The target, a phage protein from Ruminococcus: MESILIGYLNSKGYTAYGEEPEKPPREYLVVGKVGSRHTNHIDGAVITIRSYSGSMEQAAELNKHIKRIMLYELPELSDIVGVYLNSDYPQADPDTRRYRYQAVYDITYYEDYEE

The starting binder, a 71-residue miniprotein: SDIDEDLDVLEYALYAYLAGYISFDDLIYYEQEFLRALANSEEPLSDEEYRRIRRVFEQIKVARREHERRQ

In silico complex, binder last:
Amino acid sequence: MESILIGYLNSKGYTAYGEEPEKPPREYLVVGKVGSRHTNHIDGAVITIRSYSGSMEQAAELNKHIKRIMLYELPELSDIVGVYLNSDYPQADPDTRRYRYQAVYDITYYEDYEE
Amino acid sequence: SDIDEDLDVLEYALYAYLAGYISFDDLIYYEQEFLRALANSEEPLSDEEYRRIRRVFEQIKVARREHERRQ
Repeated sequence: MESILIGYLNSKGYTAYGEEPEKPPREYLVVGKVGSRHTNHIDGAVITIRSYSGSMEQAAELNKHIKRIMLYELPELSDIVGVYLNSDYPQADPDTRRYRYQAVYDITYYEDYEE
Repeated sequence: SDIDEDLDVLEYALYAYLAGYISFDDLIYYEQEFLRALANSEEPLSDEEYRRIRRVFEQIKVARREHERRQ
């Protein structure tokens, strides 16, 4: 799921990583997986996306754009049933000047999608 | 199963959207509420419930693509 999501976000023009890079650009995303679940026929993943920018205001704006993509556009993919937002909130670390928003998504997708 | 009522609501919301009675944002609200209910369900899906879910979500994908074109 993470690799698919990173590739999708890159295709939309964003810089996305699976882990914190050593030399990050000013604006970027970090995709992480908190957990997964399996039900009959349908799977789920709890995914975090951290939106980093040069200020808290800019990180919030990036997070807003990513929320729109995740909730409105990602479910266009045939393997994705849908997405809902669990929560999002600011996470500032002024000592490192890493201003970020974290959003937590629940992604529902088909278990054995052959088509 | 324990998601049948939420699925009924979502199916009705889709018809209301297609008829022009509710907005696309309203439809997405009901979709998100159903997905939350599905994620919290511990009962297995029946074959009929699975088919209904596939059908309604395929129709919602069509609605998403149409909405995006109008933006």

The target's site runs from a helix bearing Tyr72 and Glu76, across strands bearing Val81, Tyr84 and Tyr110, to the edge around His41 and Ile42. The binder covers it mainly with its second and third helices. All structures and outcomes here come from a prediction model, and real binding may differ. In each round, binder residues are replaced in the baseline, the best design so far; the partners they touch are the target's.

Q: What happens with asparagine in place of Asp47, alanine in place of Lys61 and tryptophan in place of Arg64? Asp47 has no steady partner, Lys61 hydrogen-bonds to the backbone of Pro75, Leu77 and Ile80, and Arg64 to that of Leu71 and Tyr72.

A: The design is predicted to bind far worse, with no reliable placement on the target. Alanine cannot supply lysine's hydrogen bonds and tryptophan may be too bulky, but their effects cannot be separated.

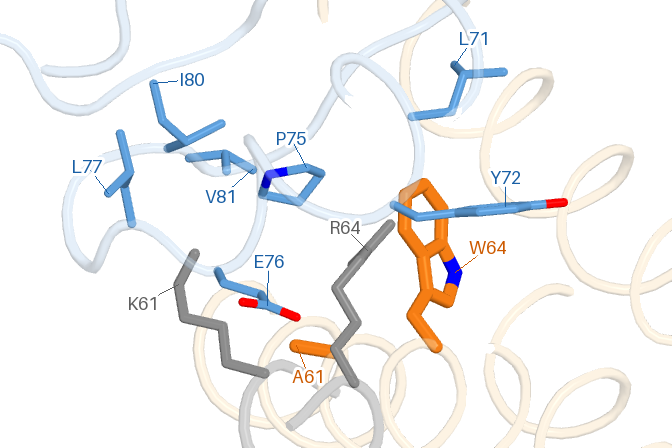
Binder replacements Ala61 and Trp64 near target Tyr72, Pro75 and Ile80, with old side chains gray, new ones orange and target residues blue. Only one of the repeated predictions is pictured each time, with dashes for its possible hydrogen bonds; the text counts only contacts that most of the models share.

Q: How about leucine in place of Arg64 and arginine in place of Glu68? Arg64 also rests against Pro75 and Glu76, while Glu68 sits near the like-charged Glu73 and Glu76.

A: The modelled interaction gets stronger, and both replacements enter the baseline. Leu64 packs against Tyr72 and Pro75. Arg68 forms a salt bridge with Glu76, though it approaches the target's positive Lys12. Nonpolar packing and relief of acidic repulsion could both contribute.

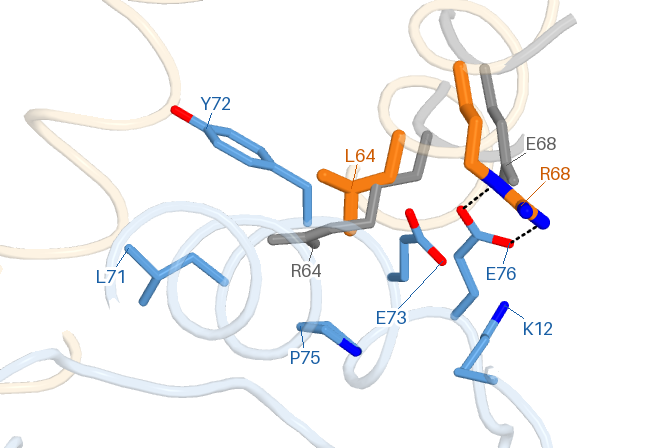
Binder replacements Leu64 and Arg68 near target Tyr72, Pro75 and Glu76.

Q: What follows from alanine in place of Val9 and isoleucine in place of Leu45? Val9, in the first helix, has no steady partner; Leu45, in a loop, touches Ile42 and bonds through its backbone to Asn40.

A: This pair outperforms the baseline in silico and is kept. Contacts at both positions are unchanged, but the backbone of binder Ser41 gains a hydrogen bond to target Arg37. The loop may settle differently.

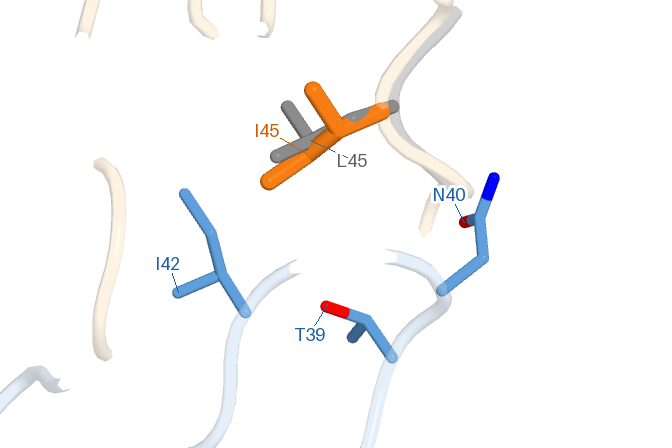
Binder replacement Ile45 beside target Asn40 and Ile42.

Q: What about histidine in place of Asn40, isoleucine in place of Phe57 and glutamate in place of Arg69? Binder Asn40 grazes Arg37, Phe57 lies against Val81, and Arg69 has no lasting contact.

A: Predicted binding is much weaker. Ile57 still meets Val81, but binder Phe24 and Ile28 leave target Tyr72. Isoleucine may fill less space than the ring, though any of these replacements could be responsible.

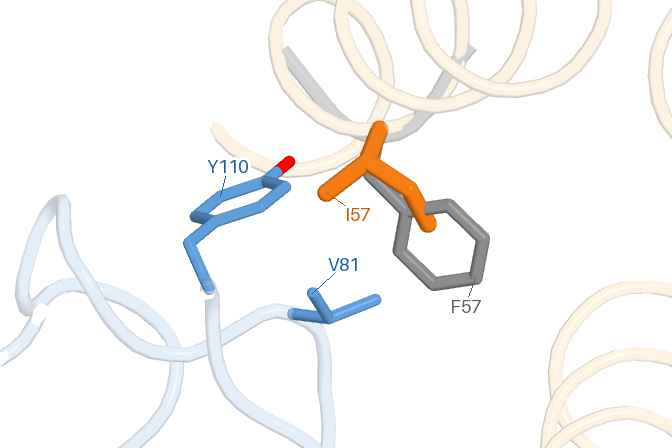
Binder replacement Ile57 with target Val81 and Tyr110.

Q: Suppose isoleucine in place of Phe57, on Val81, comes with methionine in place of Ile28, which touches Tyr72?

A: The variant underperforms by a wide margin in silico. Both positions keep their partners, yet binder Gln32 and Ser41 lose hydrogen bonds, suggesting a shifted fit.

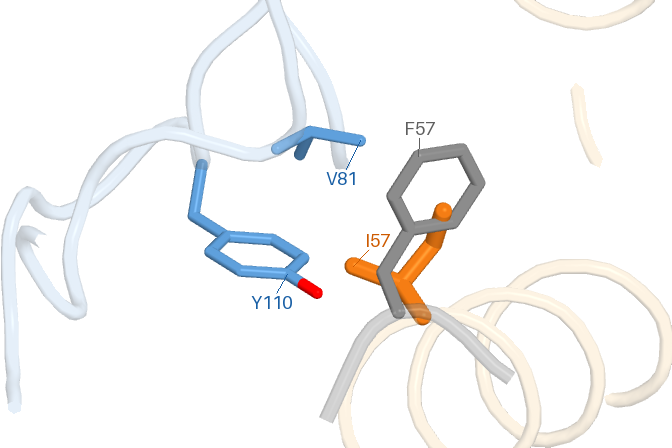
Binder replacement Ile57 facing target Val81 and Tyr110.

Q: And those same replacements, plus lysine in place of Glu43, a loop residue without a steady partner?

A: The design is predicted to bind worse than the baseline, though less severely. Met28 only brushes Tyr72, and binder Gln32 lets go of Val83 and Tyr84. Lys43 finds no partner, leaving the milder loss unexplained.

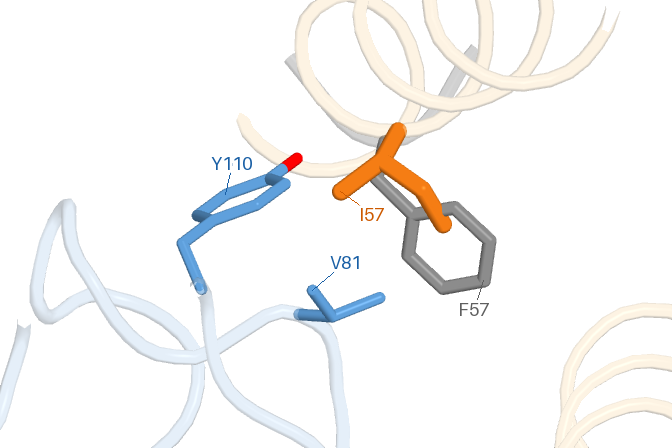
Binder replacement Ile57 near target Val81 and Tyr110.

Q: What if isoleucine in place of Phe57 is paired with serine in place of Asp8, which has no regular target contact?

A: The modelled interaction gets far weaker. Ser8 also stays clear of the target, while binder Phe24 loses Tyr72 and binder Asp47 loses its hydrogen bond to His41. Position 57, common to these recent losses, is the likelier cause.

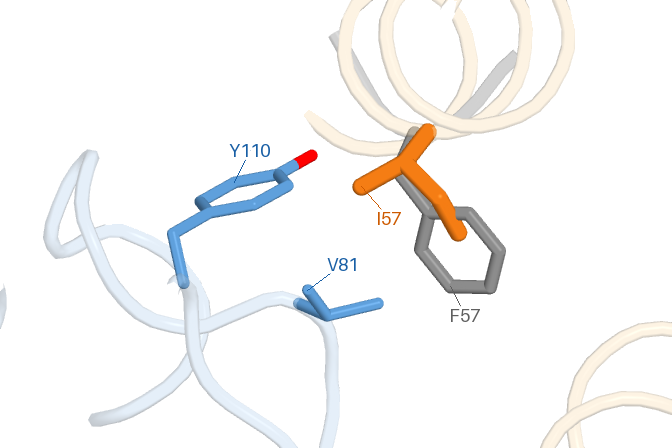
Target Val81 and Tyr110 around binder replacement Ile57.

Q: How do phenylalanine in place of Leu35, glutamate in place of Pro44 and tryptophan in place of Phe57 fare? Leu35 lies on Gly82 and Val83, Pro44 skims Asn40, and Phe57 covers Val81.

A: They are predicted to bind much worse, and no dependable complex emerges. Larger rings may crowd the strands, and losing proline may loosen the binder's loop.

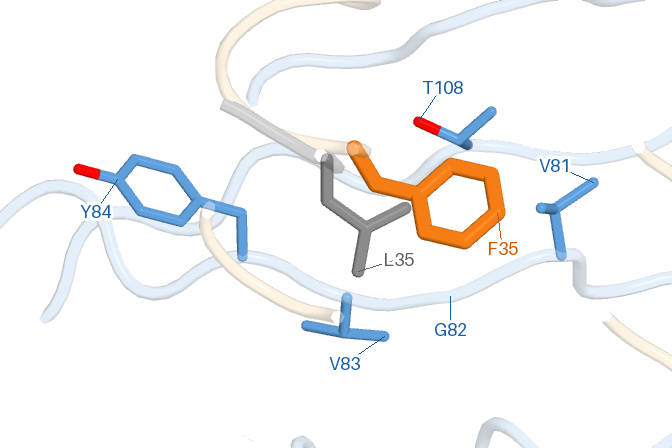
Binder replacement Phe35 near target Gly82 and Val83, overlaid on the baseline's pose.

Q: What of glutamate in place of Asp47, leucine in place of Arg54 and asparagine in place of Lys61? Asp47 hydrogen-bonds to His41, Arg54 leans on Tyr110, and Lys61 reaches the backbone of Pro75, Leu77 and Ile80.

A: In silico, the variant underperforms heavily. Glu47 and Leu54 keep their partners, but Asn61 bonds only to Pro75. A short, neutral amide probably cannot serve this cluster of carbonyls as lysine's charged tip does.

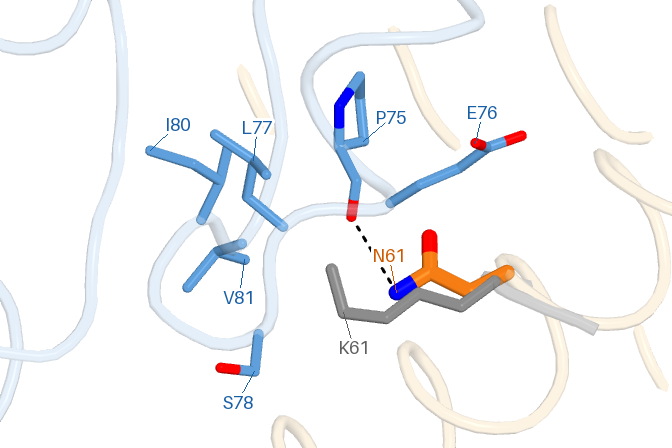
Binder replacement Asn61 near target Pro75, Leu77 and Ile80.

Q: What comes of glutamine in place of Asn40, tyrosine in place of Pro44 and methionine in place of Ile45? The first two lightly touch target Arg37 and Asn40 respectively; Ile45 contacts target Asn40 and Ile42.

A: Predicted binding is about the same, so the baseline stands. Tyr44 hydrogen-bonds to target Asn40 and Met45 adds packing on His41, but binder Ser41 loses its bond to Arg37. Gains and losses may cancel.

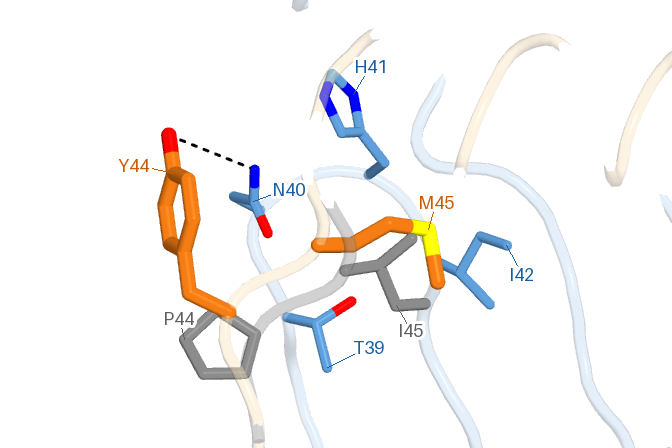
Binder replacements Tyr44 and Met45 beside target Asn40, His41 and Ile42.

Q: And leucine in place of Tyr50, serine in place of Arg54 and glutamate in place of Lys61? Tyr50 spans His41, Ile42 and Tyr110, Arg54 shares Tyr110, and Lys61 bonds to the Pro75–Ile80 backbone.

A: The modelled interaction weakens sharply, leaving the binder's position uncertain. Smaller side chains would cover less of Tyr110, and glutamate's negative charge should suit carbonyl oxygens poorly.

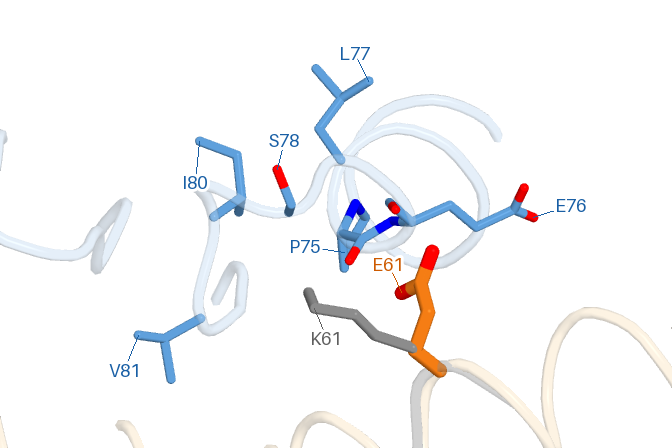
Binder replacement Glu61 near target Pro75, Leu77 and Ile80, overlaid on the baseline's pose.

Q: What happens with isoleucine in place of Leu35, lysine in place of Arg36 and methionine in place of Arg54? The originals rest on Gly82 and Val83, on Tyr84, and on Tyr110, respectively.

A: This design is predicted to bind far worse and finds no convincing placement. Leucine's shape may matter, as may arginine's flat charged group beside a tyrosine ring; none is tested alone.

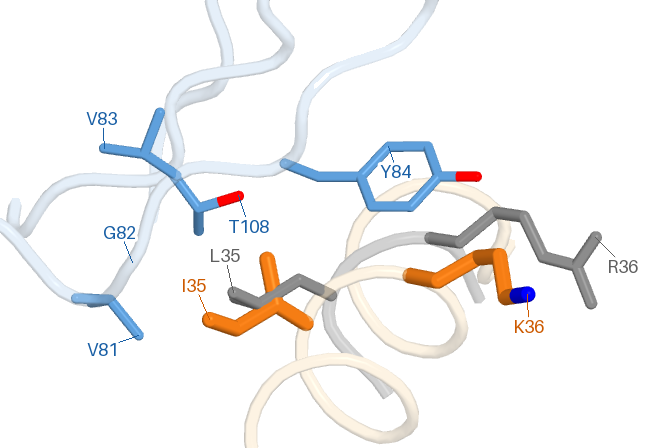
Binder replacements Ile35 and Lys36 near target Gly82, Val83 and Tyr84.

Q: What about alanine in place of Asp2, which lacks a steady partner, with isoleucine in place of Phe57, over Val81?

A: It underperforms greatly in silico. Ala2 gains no partner, Ile57 retains Val81, and binder Phe24 leaves Tyr72. The contacts explain little, but the recurring pattern suggests that phenylalanine's shape matters.

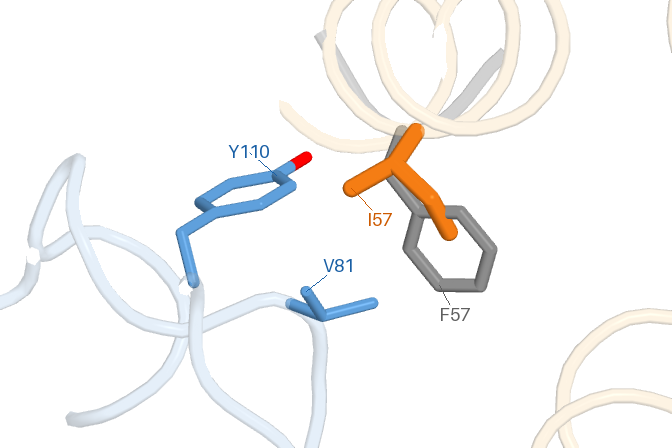
Binder replacement Ile57 alongside target Val81 and Tyr110.

Q: How do serine in place of Asp8, methionine in place of Ile28 and histidine in place of Ser41 fare? Asp8 has no steady partner, Ile28 touches Tyr72, and Ser41's backbone bonds to Arg37.

A: The design is predicted to bind better and becomes the baseline. Met28 keeps Tyr72, binder Phe24 loses it, and binder His41 merely grazes Arg37 and Thr39, so the contacts do not explain the gain. Ser8 and Met28 are tolerated here, further implicating Ile57 in earlier losses.

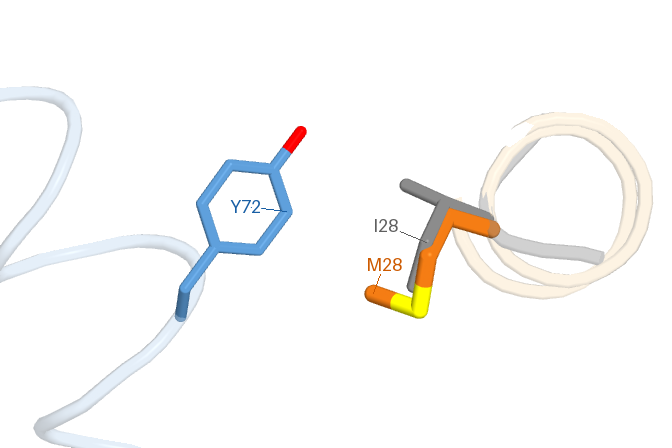
Binder replacement Met28 against target Tyr72.

Q: On this baseline, what about histidine in place of Asn40, now without a steady partner, and isoleucine in place of Phe57, still on Val81?

A: The modelled interaction gets much weaker. Ile57 keeps Val81, but binder Met28 leaves Tyr72 and Lys61 stops packing on Glu76 and Ser78. The ring may help seat both helices.

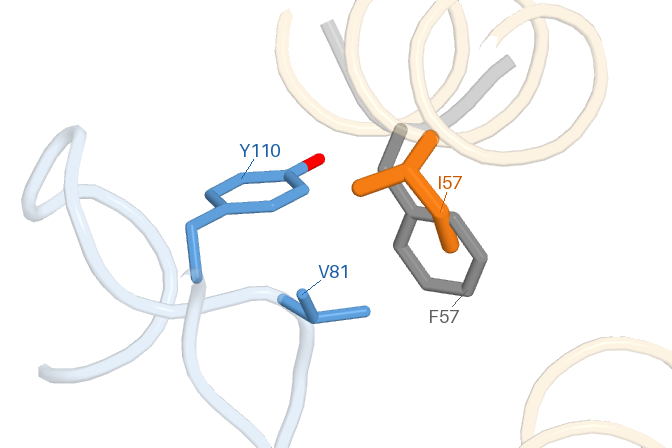
Binder replacement Ile57 shown with target Val81 and Tyr110.

Q: What follows from methionine in place of Glu31, leucine in place of Gln32 and arginine in place of Glu43? The glutamates brush Gly82 and Thr39 respectively; Gln32 hydrogen-bonds to Val83's backbone and lies against Tyr84.

A: Predicted binding falls steeply, with no trustworthy arrangement of the complex. Leucine's side chain cannot hydrogen-bond to the strand, a plausible cause, though its companions may contribute.

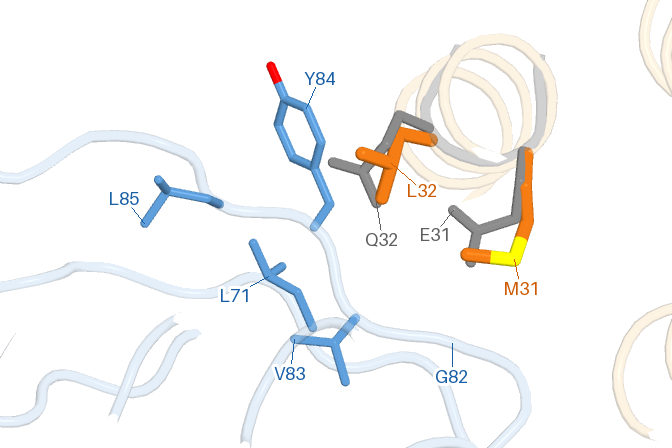
Binder replacements Met31 and Leu32 near target Gly82, Val83 and Tyr84.

The best design overall carries Ser8, Ala9, Met28, His41, Ile45, Leu64 and Arg68. It is predicted to bind far better than the start, through a confidently modelled interface.

Its sequence: SDIDEDLSALEYALYAYLAGYISFDDLMYYEQEFLRALANHEEPISDEEYRRIRRVFEQIKVALREHRRRQ

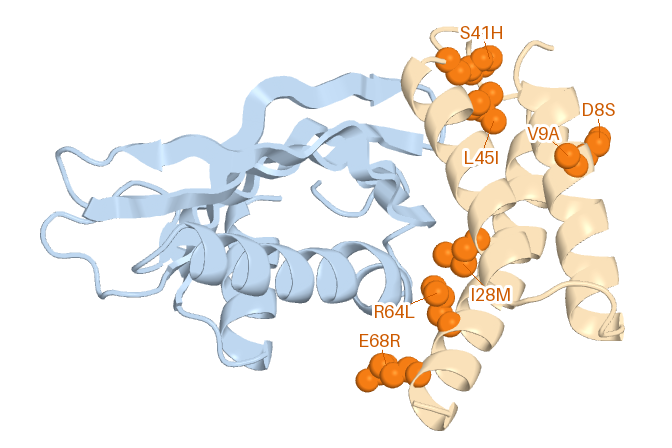
The final complex, target pale blue and binder pale orange, with side chains that differ from the start as orange spheres.

What does this target want? Along the strands, the predictions favor binder Phe57 over Val81, Leu35 on Gly82 and Val83, and Gln32 bonding to Val83's backbone. They favor arginines at binder positions 36 and 54 against Tyr84 and Tyr110, with Tyr50 spanning His41, Ile42 and Tyr110. Around the target's helix, they favor binder Lys61 reaching the loop backbone, nonpolar side chains at 28 and 64 against Tyr72, and a positive residue at 68 facing Glu76.

Most of these preferences are inferred from grouped replacements. The most consistent warning is against isoleucine at binder position 57. The predictions also discourage shortening Lys61 or reversing its charge, crowding the strands with larger rings, and making position 32 nonpolar.